Researcher: The target is a peptidase from Desulfobulbales: MTTALIVCIGNDLVADDGAGQAVHASLEAISLAAGTRLVFLGLGGIDLLEVMNGEDLLVVIDAVQLGAAPGFVHVLDWQAIPALGPRPVSGHGIGIREAIEVGRRLYPERIPTNIYLIGIEGKCFNQLGQRLSPEVAAAVPRAVDQLLRLLP

The starting minibinder is: SPIDFLIRYLANELLDVLYNKEYFKQMAKESGNEEDIKIYKKYIKELEKEKKKLVKELKETFEIRREERKQ

Predicted structure:
């Protein structure tokens, strides 16, 4: 049985940073196959390591700013997942790629071999209490569809 | 929490070591100077020791946090 872990990341109190929570809510209404786990992580980062348990597939859903139009849905395999720029000394901004690299040194048996990011291009990330922008809200079903195509 | 901060700090230190190891591996690969290659290989060995220390410390810190969360 092929196992999968879906991790939705985001802060639903801050505008388009809530895109991952919206995808998580949509997925809770769906009967996922046996061997598939769904997890929400509010801030992500290094805590990604605590949820992985050797699944064959990891799909991370998160809001991104990669320069596409708001609401564009990126489907990025491991090779295409961007590293964050120069790393701040304070430990802020540990991204998906960095968390996986740390995890491979600490707990190599827990790290999936197939890793994807589904990134929803956001418009607004700085307004507390704001709803998703219309473009990002419209992207949520498309992101769910792309995720379902990756699942075994 | 203080333990969460320490975890992020140690993870960033480990990432810096991993980055520097790859940097000097690339420098050794591209160098045409045997004396420089010896220096780069020495740095890589020192960074490998630091990596092992940080991996151990980070694993221990995660275990402490896991135990605190059981309470």
């Amino acid at each position: 049985m092929t196992t999968a872990l879906i991790v939705c990341i985001g802060n639903d109190l801050v505008a388009d940073d809530g895109a991952g929570q919206a995808v998580h809510a949509s997925l809770e209404a769906i009967s996922l196959a046996a061997g598939t786990r769904l997890v929400f992580l509010g801030l992500g980062g290094i805590d990604l390591l605590e949820v992985m348990n050797g699944e064959d597939l990891l799909v991370v859903i998160d809001a991104v700013q990669l320069g596409a139009a708001p609401g564009f849905v990126h489907v990025l395999d491991w090779q295409a997942i961007p590293a964050l720029g120069p790393r701040p000394v304070s430990g802020h901004g540990i991204g998906i790629r960095e968390a996986i690299e740390v995890g491979r040194r600490l707990y190599p048996e827990r790290i999936p071999t197939n890793i994807y990011l589904i990134g929803i291009e956001g418009k607004c990330f700085n307004q507390l209490g704001q709803r998703l922008s219309p473009e990002v809200a419209a992207a949520v079903p498309r992101a769910v569809d792309q995720l379902l195509r990756l699942l075994p | 929490s203080p333990i969460d901060f320490l975890i992020r700090y140690l993870a960033n230190e480990l990432l810096d070591v991993l980055y520097n190891k790859e940097y000097f591996k690339q420098m050794a690969k591209e160098s045409g100077n045997e004396e420089d290659i010896k220096i780069y290989k020495k740095y890589i060995k020192e960074l490998e020791k630091e990596k092992k220390k940080l991996v151990k410390e980070l694993k221990e810190t995660f275990e402490i946090r896991r135990e605190e969360r059981k309470q």

Modeller: Every structure and binding effect discussed here is a computational prediction, not a measurement.

Researcher: The binder's K21, in helix 1, and K51, in helix 2, have no steady target contact. What is the verdict on K21Q with K51E: tighter, looser or the same binding?

Modeller: Tighter, by prediction, so this variant becomes the parent sequence. Q21 stays out of contact, but E51 forms a salt bridge with target R105. Placing an acid near that arginine plausibly helps, though the pair shares the credit.

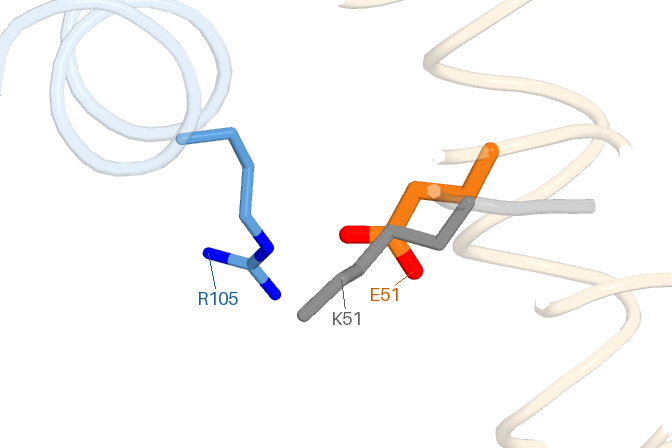
K51E beside target R105, with the old side chain gray, the new one orange and the target blue. Only one of the repeated predictions is pictured each time, with dashes for its possible hydrogen bonds; the text goes by what most predictions agree on, which may be fewer bonds.

Researcher: Binder L14 rests against target V102, and binder L58 against target L106. Is the L14V, L58I variant a stronger binder than the parent sequence?

Modeller: No, it is predicted to be weaker. I58 still meets L106, but V14 only grazes V102, and binder N12 and L15 lose their contacts with target R87. The shorter valine may fill the space poorly, and both replacements are beta-branched, which suits helices less.

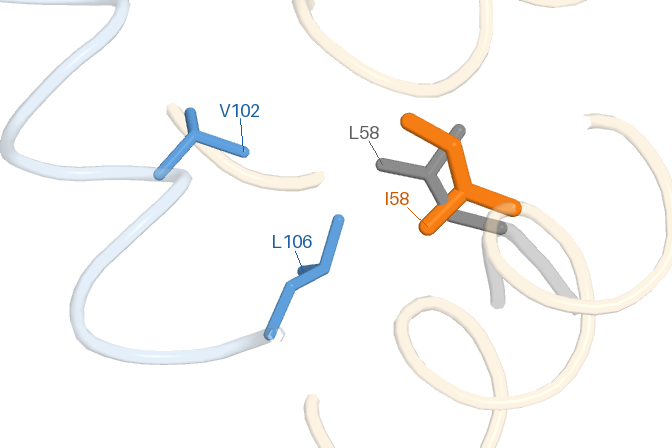
L58I with target V102 and L106.

Researcher: Binder R8 grazes target I94, while N12 lies against target R87, G91 and I94, hydrogen-bonding to R87 and the G91 backbone. Binder F24 and E57 have no lasting contact. Do R8Q, N12E, F24Y and E57Q together gain affinity?

Modeller: Yes, computed affinity improves, and all four are carried forward. Q8 and E12 both lie against I94, and binder R66 gains a hydrogen bond to target Y107. Y24 and Q57 remain uninvolved. The gains may outweigh the lost N12 bonds, but no single substitution can be credited.

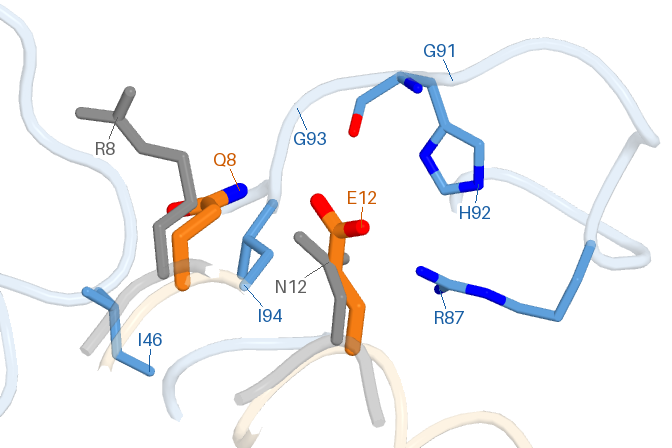
N12E and R8Q with target I46, R87, G91 and I94.

Researcher: Binder E12 touches target I94, and binder V55 sits against target R105 and L106. Would binding be better or worse after E12M with V55Y?

Modeller: Far worse, the prediction says. The variant has no reliable placement on the target, so its contacts cannot be read. Tyrosine may be too bulky at 55, but that is conjecture.

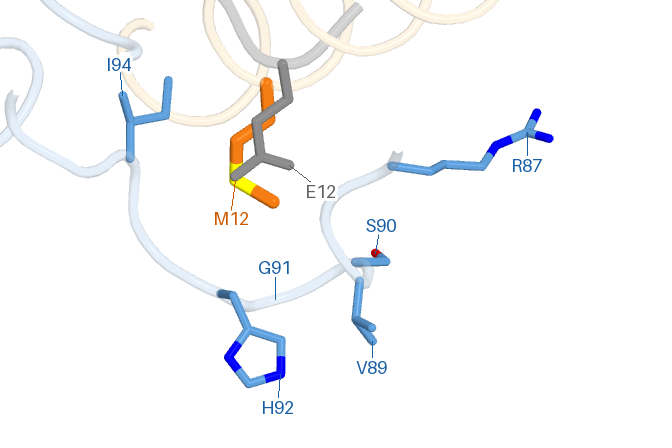
E12M with target R87, G91, H92 and I94.

Researcher: Binder F62 contacts target L49, E50 and L106. Binder E12 meets target I94, L14 meets V102, and V55 meets R105 and L106. Which way does affinity move with E12V, L14W, V55L and F62V?

Modeller: Sharply downward in the prediction, again without a trustworthy bound arrangement. Enlarging 14 and 55 while shrinking 62 could spoil the fit of the nonpolar face, though no contacts are available to confirm that.

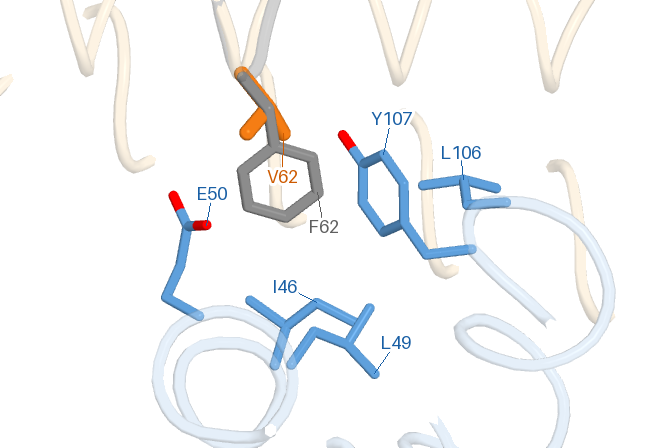
F62V, with the variant laid onto the earlier design's pose, near target L49, E50 and L106.

Researcher: Binder L58 leans on target L106. Binder R66 pairs with target E50 and hydrogen-bonds to Y107, close to the target's like-charged R110. Is binding tighter, looser or the same with L58S and R66N?

Modeller: Much looser, as modelled. S58 still touches L106, but N66 hardly reaches E50, and binder Q8 loses its packing against target I94. The likely costs are the missing salt bridge and hydrogen bond, plus a small polar residue facing a leucine.

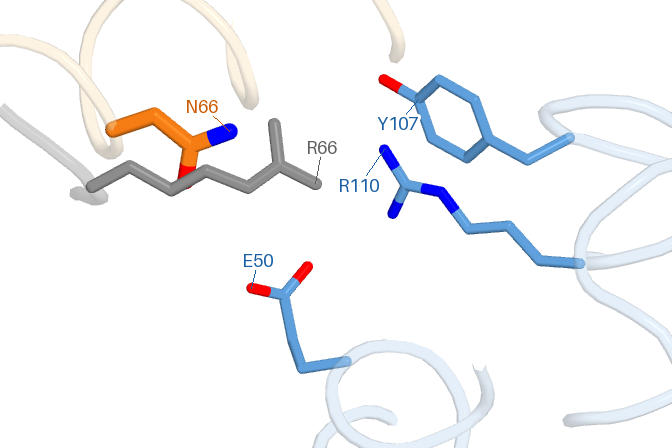
R66N with target E50, Y107 and R110.

Researcher: In helix 1, L15 nestles against target I94, E98 and V102, and L18 against target R105. Is the L15F, L18K variant stronger than the parent sequence?

Modeller: No, it is expected to be far weaker. F15 meets target L84, E98, E101 and V102, while K18 puts a positive charge against R105. Binder Q8, F62 and R66 lose their hold on target I94, L49 and Y107, respectively. Repulsion and added bulk may together shift the binder.

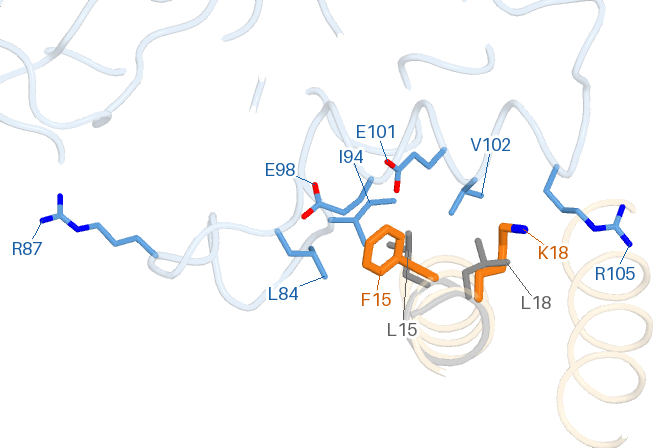
L15F and L18K with target L84, I94, E98, E101, V102 and R105.

Researcher: Binder Q8 lies against target I94, and L18 against target R105. Is Q8E with L18Y a gain-of-affinity pair?

Modeller: No, it reduces predicted affinity. Y18 keeps the R105 contact, but E8 only skims target I46 and I94. A charge may be unwelcome beside those isoleucines, although the tyrosine could also contribute.

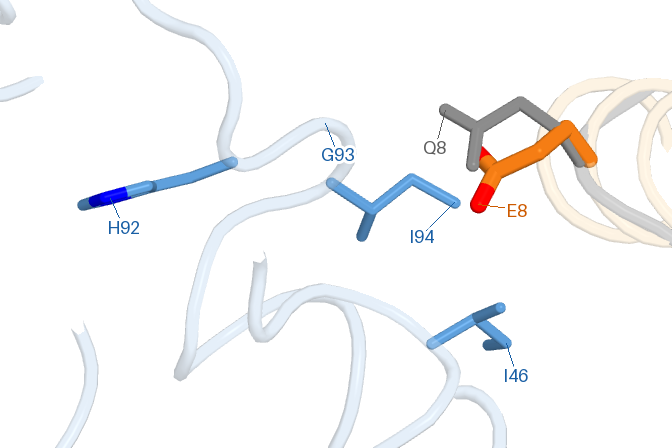
Q8E with target I46, H92, G93 and I94.

Researcher: In helix 2, F62 covers target L49, E50 and L106, and R65 forms salt bridges with target D47 and E50. Would the binder do better or worse after F62Y and R65A?

Modeller: Much worse, by prediction. Y62 hydrogen-bonds to the E50 backbone and touches target Y107, but leaves L49 and L106. A65 has no steady partner, binder R66 loses its bonds to E50 and Y107, and binder A11 leaves target I46. New links from binder E63 to Y107 and R69 to E50 apparently cannot replace the lost packing and charge pairs.

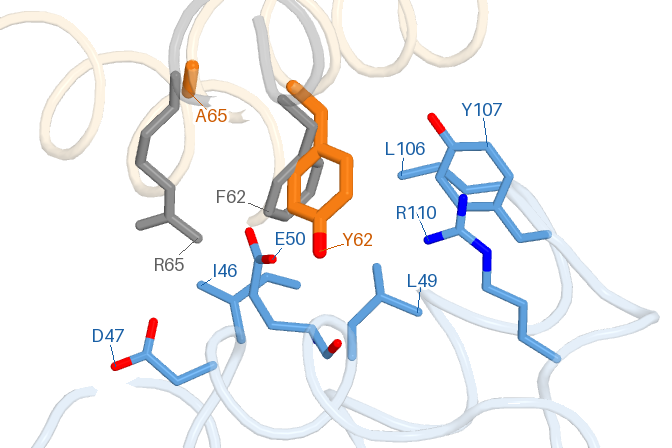
F62Y and R65A with target D47, L49, E50, L106 and Y107.

Researcher: N20 and E22, in binder helix 1, make no persistent target contact. In which direction does affinity move with N20D and E22V?

Modeller: Upward, as computed, and both join the parent sequence. D20 forms a salt bridge with target R87, and V22 brushes the target loop at L84, G85 and P86. Binder L18 and Y19 now meet L84, and Y19 also meets R87, while binder I7 and Q8 ease away from target I46 and I94. Closer engagement of the loop seems to be worth that trade.

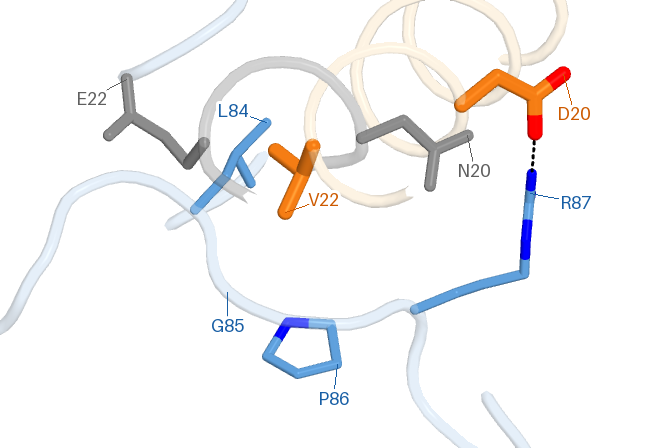
E22V and N20D with target L84, G85, P86 and R87.

Researcher: T61 and I64, in binder helix 2, lack steady target partners. What is the verdict on T61A with I64T: tighter, looser or the same?

Modeller: About the same in the prediction, so the parent sequence stays. Neither new residue engages the target, which probably explains the tolerance.

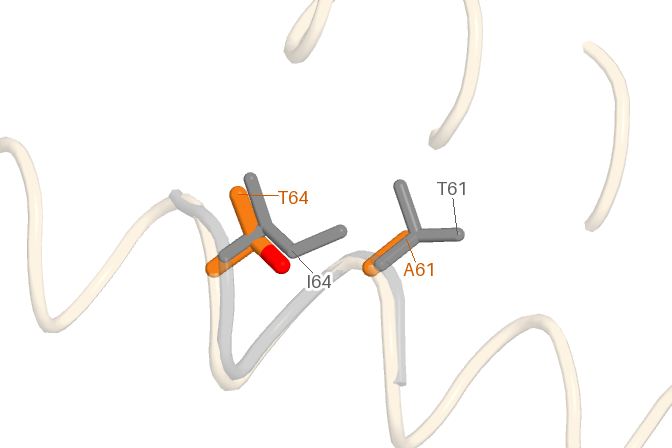
T61A and I64T, with no target residue near enough to draw.

Researcher: Binder Q8 now only grazes target I46 and I94, while R65 bridges to target D47 and E50. Does the Q8I, R65N variant bind more strongly than the parent sequence?

Modeller: No, modelled binding is weaker. I8 just brushes I94, and N65 scarcely reaches E50. Binder R69 picks up a salt bridge with E50, but that probably falls short of replacing an arginine serving both acids.

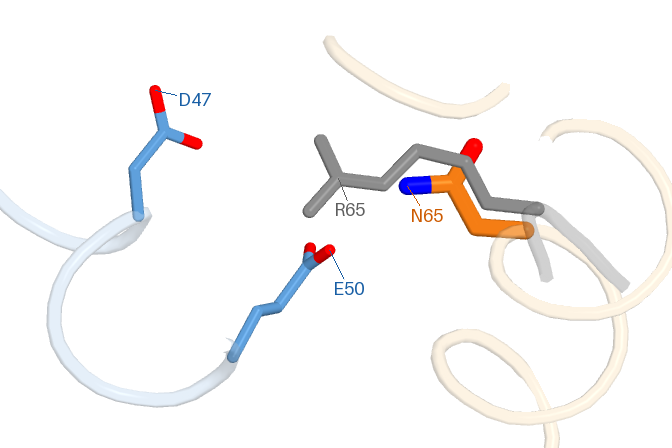
R65N with target D47 and E50.

Researcher: Binder F5, in helix 1, and E48, in helix 2, have no stable target contact. Do F5R and E48S bring a gain in affinity?

Modeller: No, predicted affinity is essentially unchanged, and neither is kept. Both positions stay out of the interface, so the altered charges presumably matter little.

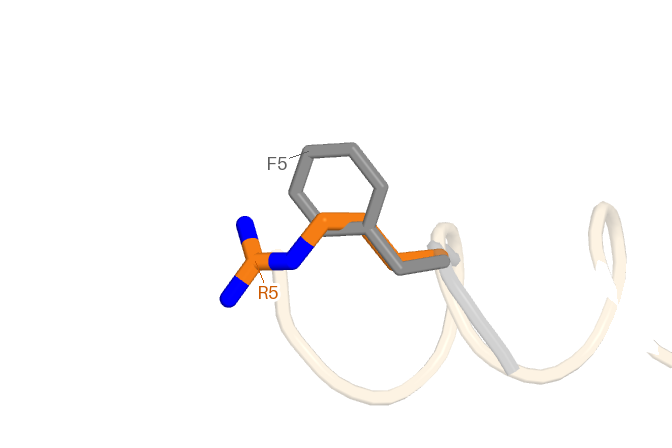
F5R, with no target residue close enough to show.

Researcher: Binder L18 now touches target L84 and R105, while K56, in helix 2, has no regular partner on the target. Would binding be better or worse after L18Y and K56P?

Modeller: Far worse, as computed. Y18 touches target E101 and R105 but leaves L84. Binder L14, Y19 and V55 lose their packing with target V102, L84 and R105, respectively. Proline lacks the backbone amide hydrogen a helix relies on and may distort helix 2, though L18Y has now appeared in two losing variants.

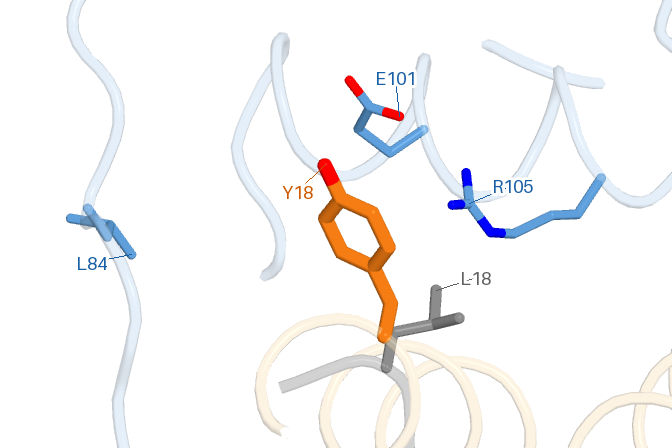
L18Y with target L84, E101 and R105.

Researcher: Neither L6, in binder helix 1, nor T61 holds on to the target. Where does affinity go with L6R and T61A?

Modeller: Nowhere much; it is predicted to stay put, and the parent sequence stands. R6 and A61 find no partners either, consistent with positions outside the binding face.

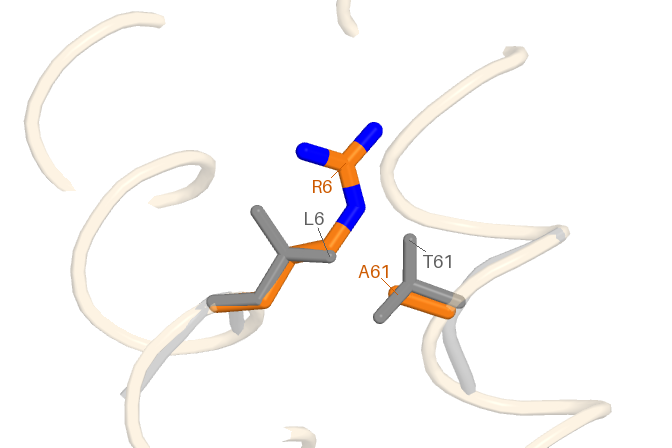
L6R and T61A, with no target residue within drawing range.

Researcher: Binder I7 skims target I46, and V22 skims target L84 through P86. Binder R65 pairs with target D47 and E50, and R66 bonds to target E50 and Y107. Tighter, looser or the same with I7M, V22L, R65E and R66W?

Modeller: Much looser, by prediction. M7 grazes E50, L22 settles against L84, and W66 lies on target Y107 and R110. E65 makes no steady contact, and binder K59 loses its hydrogen bond to the target's L106 backbone. Although binder R69 pairs with E50, removing both arginines and adding an acid near an acidic patch is the likeliest cost.

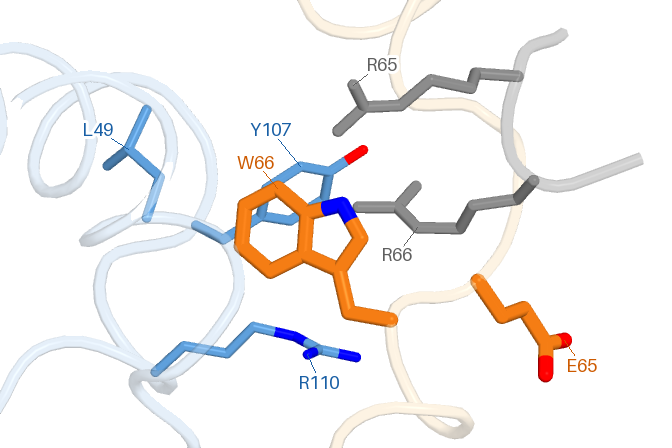
R66W and R65E, with the old binder laid onto the new pose, near target L49, Y107 and R110.

Researcher: E68 and K70, at the end of binder helix 2, have no sustained target contact. Is E68L with K70A a gain-of-affinity pair?

Modeller: No, computed affinity is about level, and they are not adopted. L68 and A70 also stay clear of the target, so there is probably little to gain or lose.

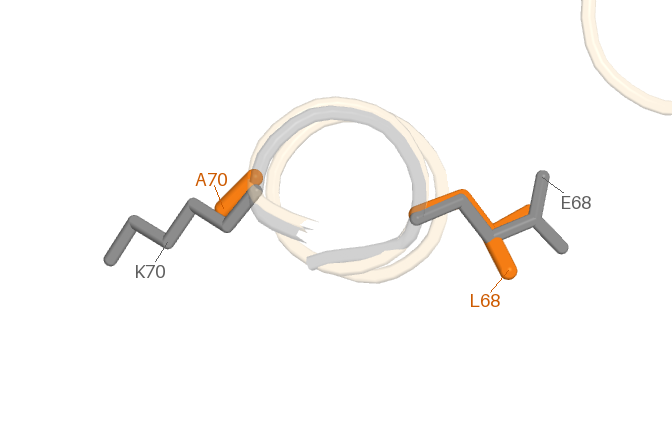
E68L and K70A, with no target residue near enough to appear.

Researcher: Binder L14 sits on target V102, and binder D20 pairs with target R87. Would the binder bind better or worse after L14F and D20E?

Modeller: Worse, the prediction suggests. F14 touches target V102, R105 and L106, but binder V55 loses R105, and E20 fails to keep the salt bridge. The ring may crowd V55, and glutamate may place the same charge less suitably than aspartate.

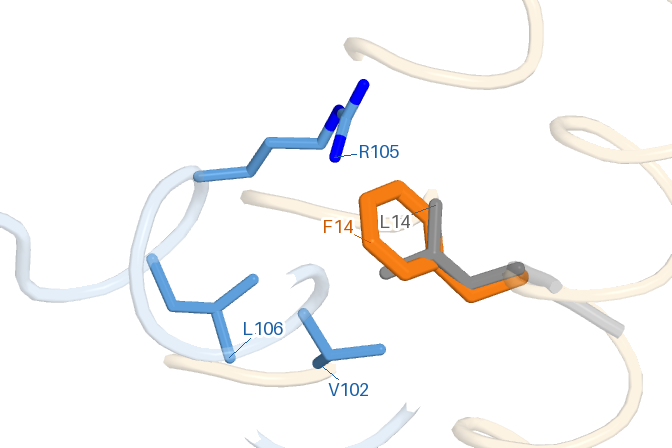
L14F with target V102, R105 and L106.

Researcher: Binder L14 and L58 meet target V102 and L106, respectively. Which direction does affinity take with L14F and L58F?

Modeller: Steeply downward, as modelled. F14 trades V102 for target R105 and L106, and F58 touches target I46 and L106. Binder V55 loses R105, and F62 moves from L106 to target Y107. Binder E63 and R69 gain salt bridges with target R110 and E50, yet two extra rings seem to overfill the space around L106.

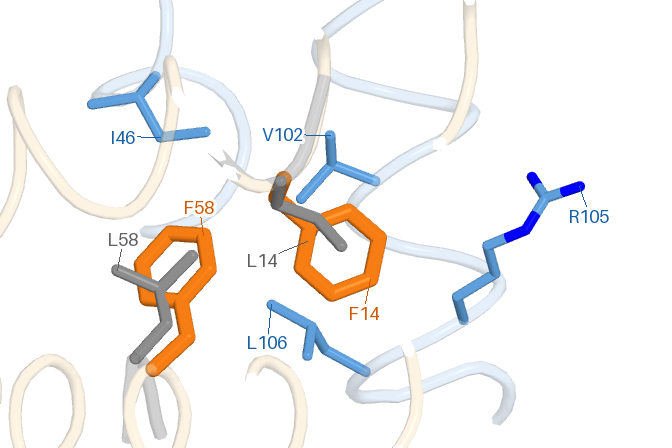
L58F and L14F with target I46, V102, R105 and L106.

Researcher: Which design is best overall?

Modeller: The one carrying R8Q, N12E, N20D, K21Q, E22V, F24Y, K51E and E57Q. It is predicted to bind far better than the start, with a confidently modelled interface: SPIDFLIQYLAEELLDVLYDQVYYKQMAKESGNEEDIKIYKKYIKELEKEEKKLVKQLKETFEIRREERKQ

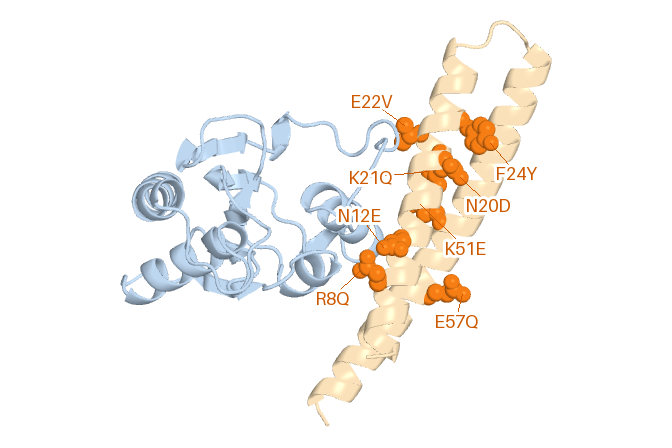
The whole final complex, with the target pale blue, the binder pale orange and side chains that differ from the start as orange spheres.

Researcher: What does this target want from a binder?

Modeller: The predictions favor a closely fitted nonpolar core. Binder A11 meets target I46, L14 and L15 cover target V102, and V55, L58 and F62 gather around target L106, whose backbone accepts a hydrogen bond from binder K59. Binder L18 and Y19 engage the target loop at L84, with Y19 also hydrogen-bonding to target E98.

Around that core, they favor complementary charges: aspartates at binder 16 and 20 for target R87, glutamate at 51 for target R105, and arginines at 65 and 66 for the target's D47 and E50 patch. Binder positions 5, 6, 48, 61, 64, 68 and 70 tolerate the substitutions tried.

Because substitutions come in groups, individual blame is an inference. Still, the predictions argue against resizing or reshaping the core side chains, placing a positive charge beside target R105, removing either of those binder arginines, or putting proline within helix 2.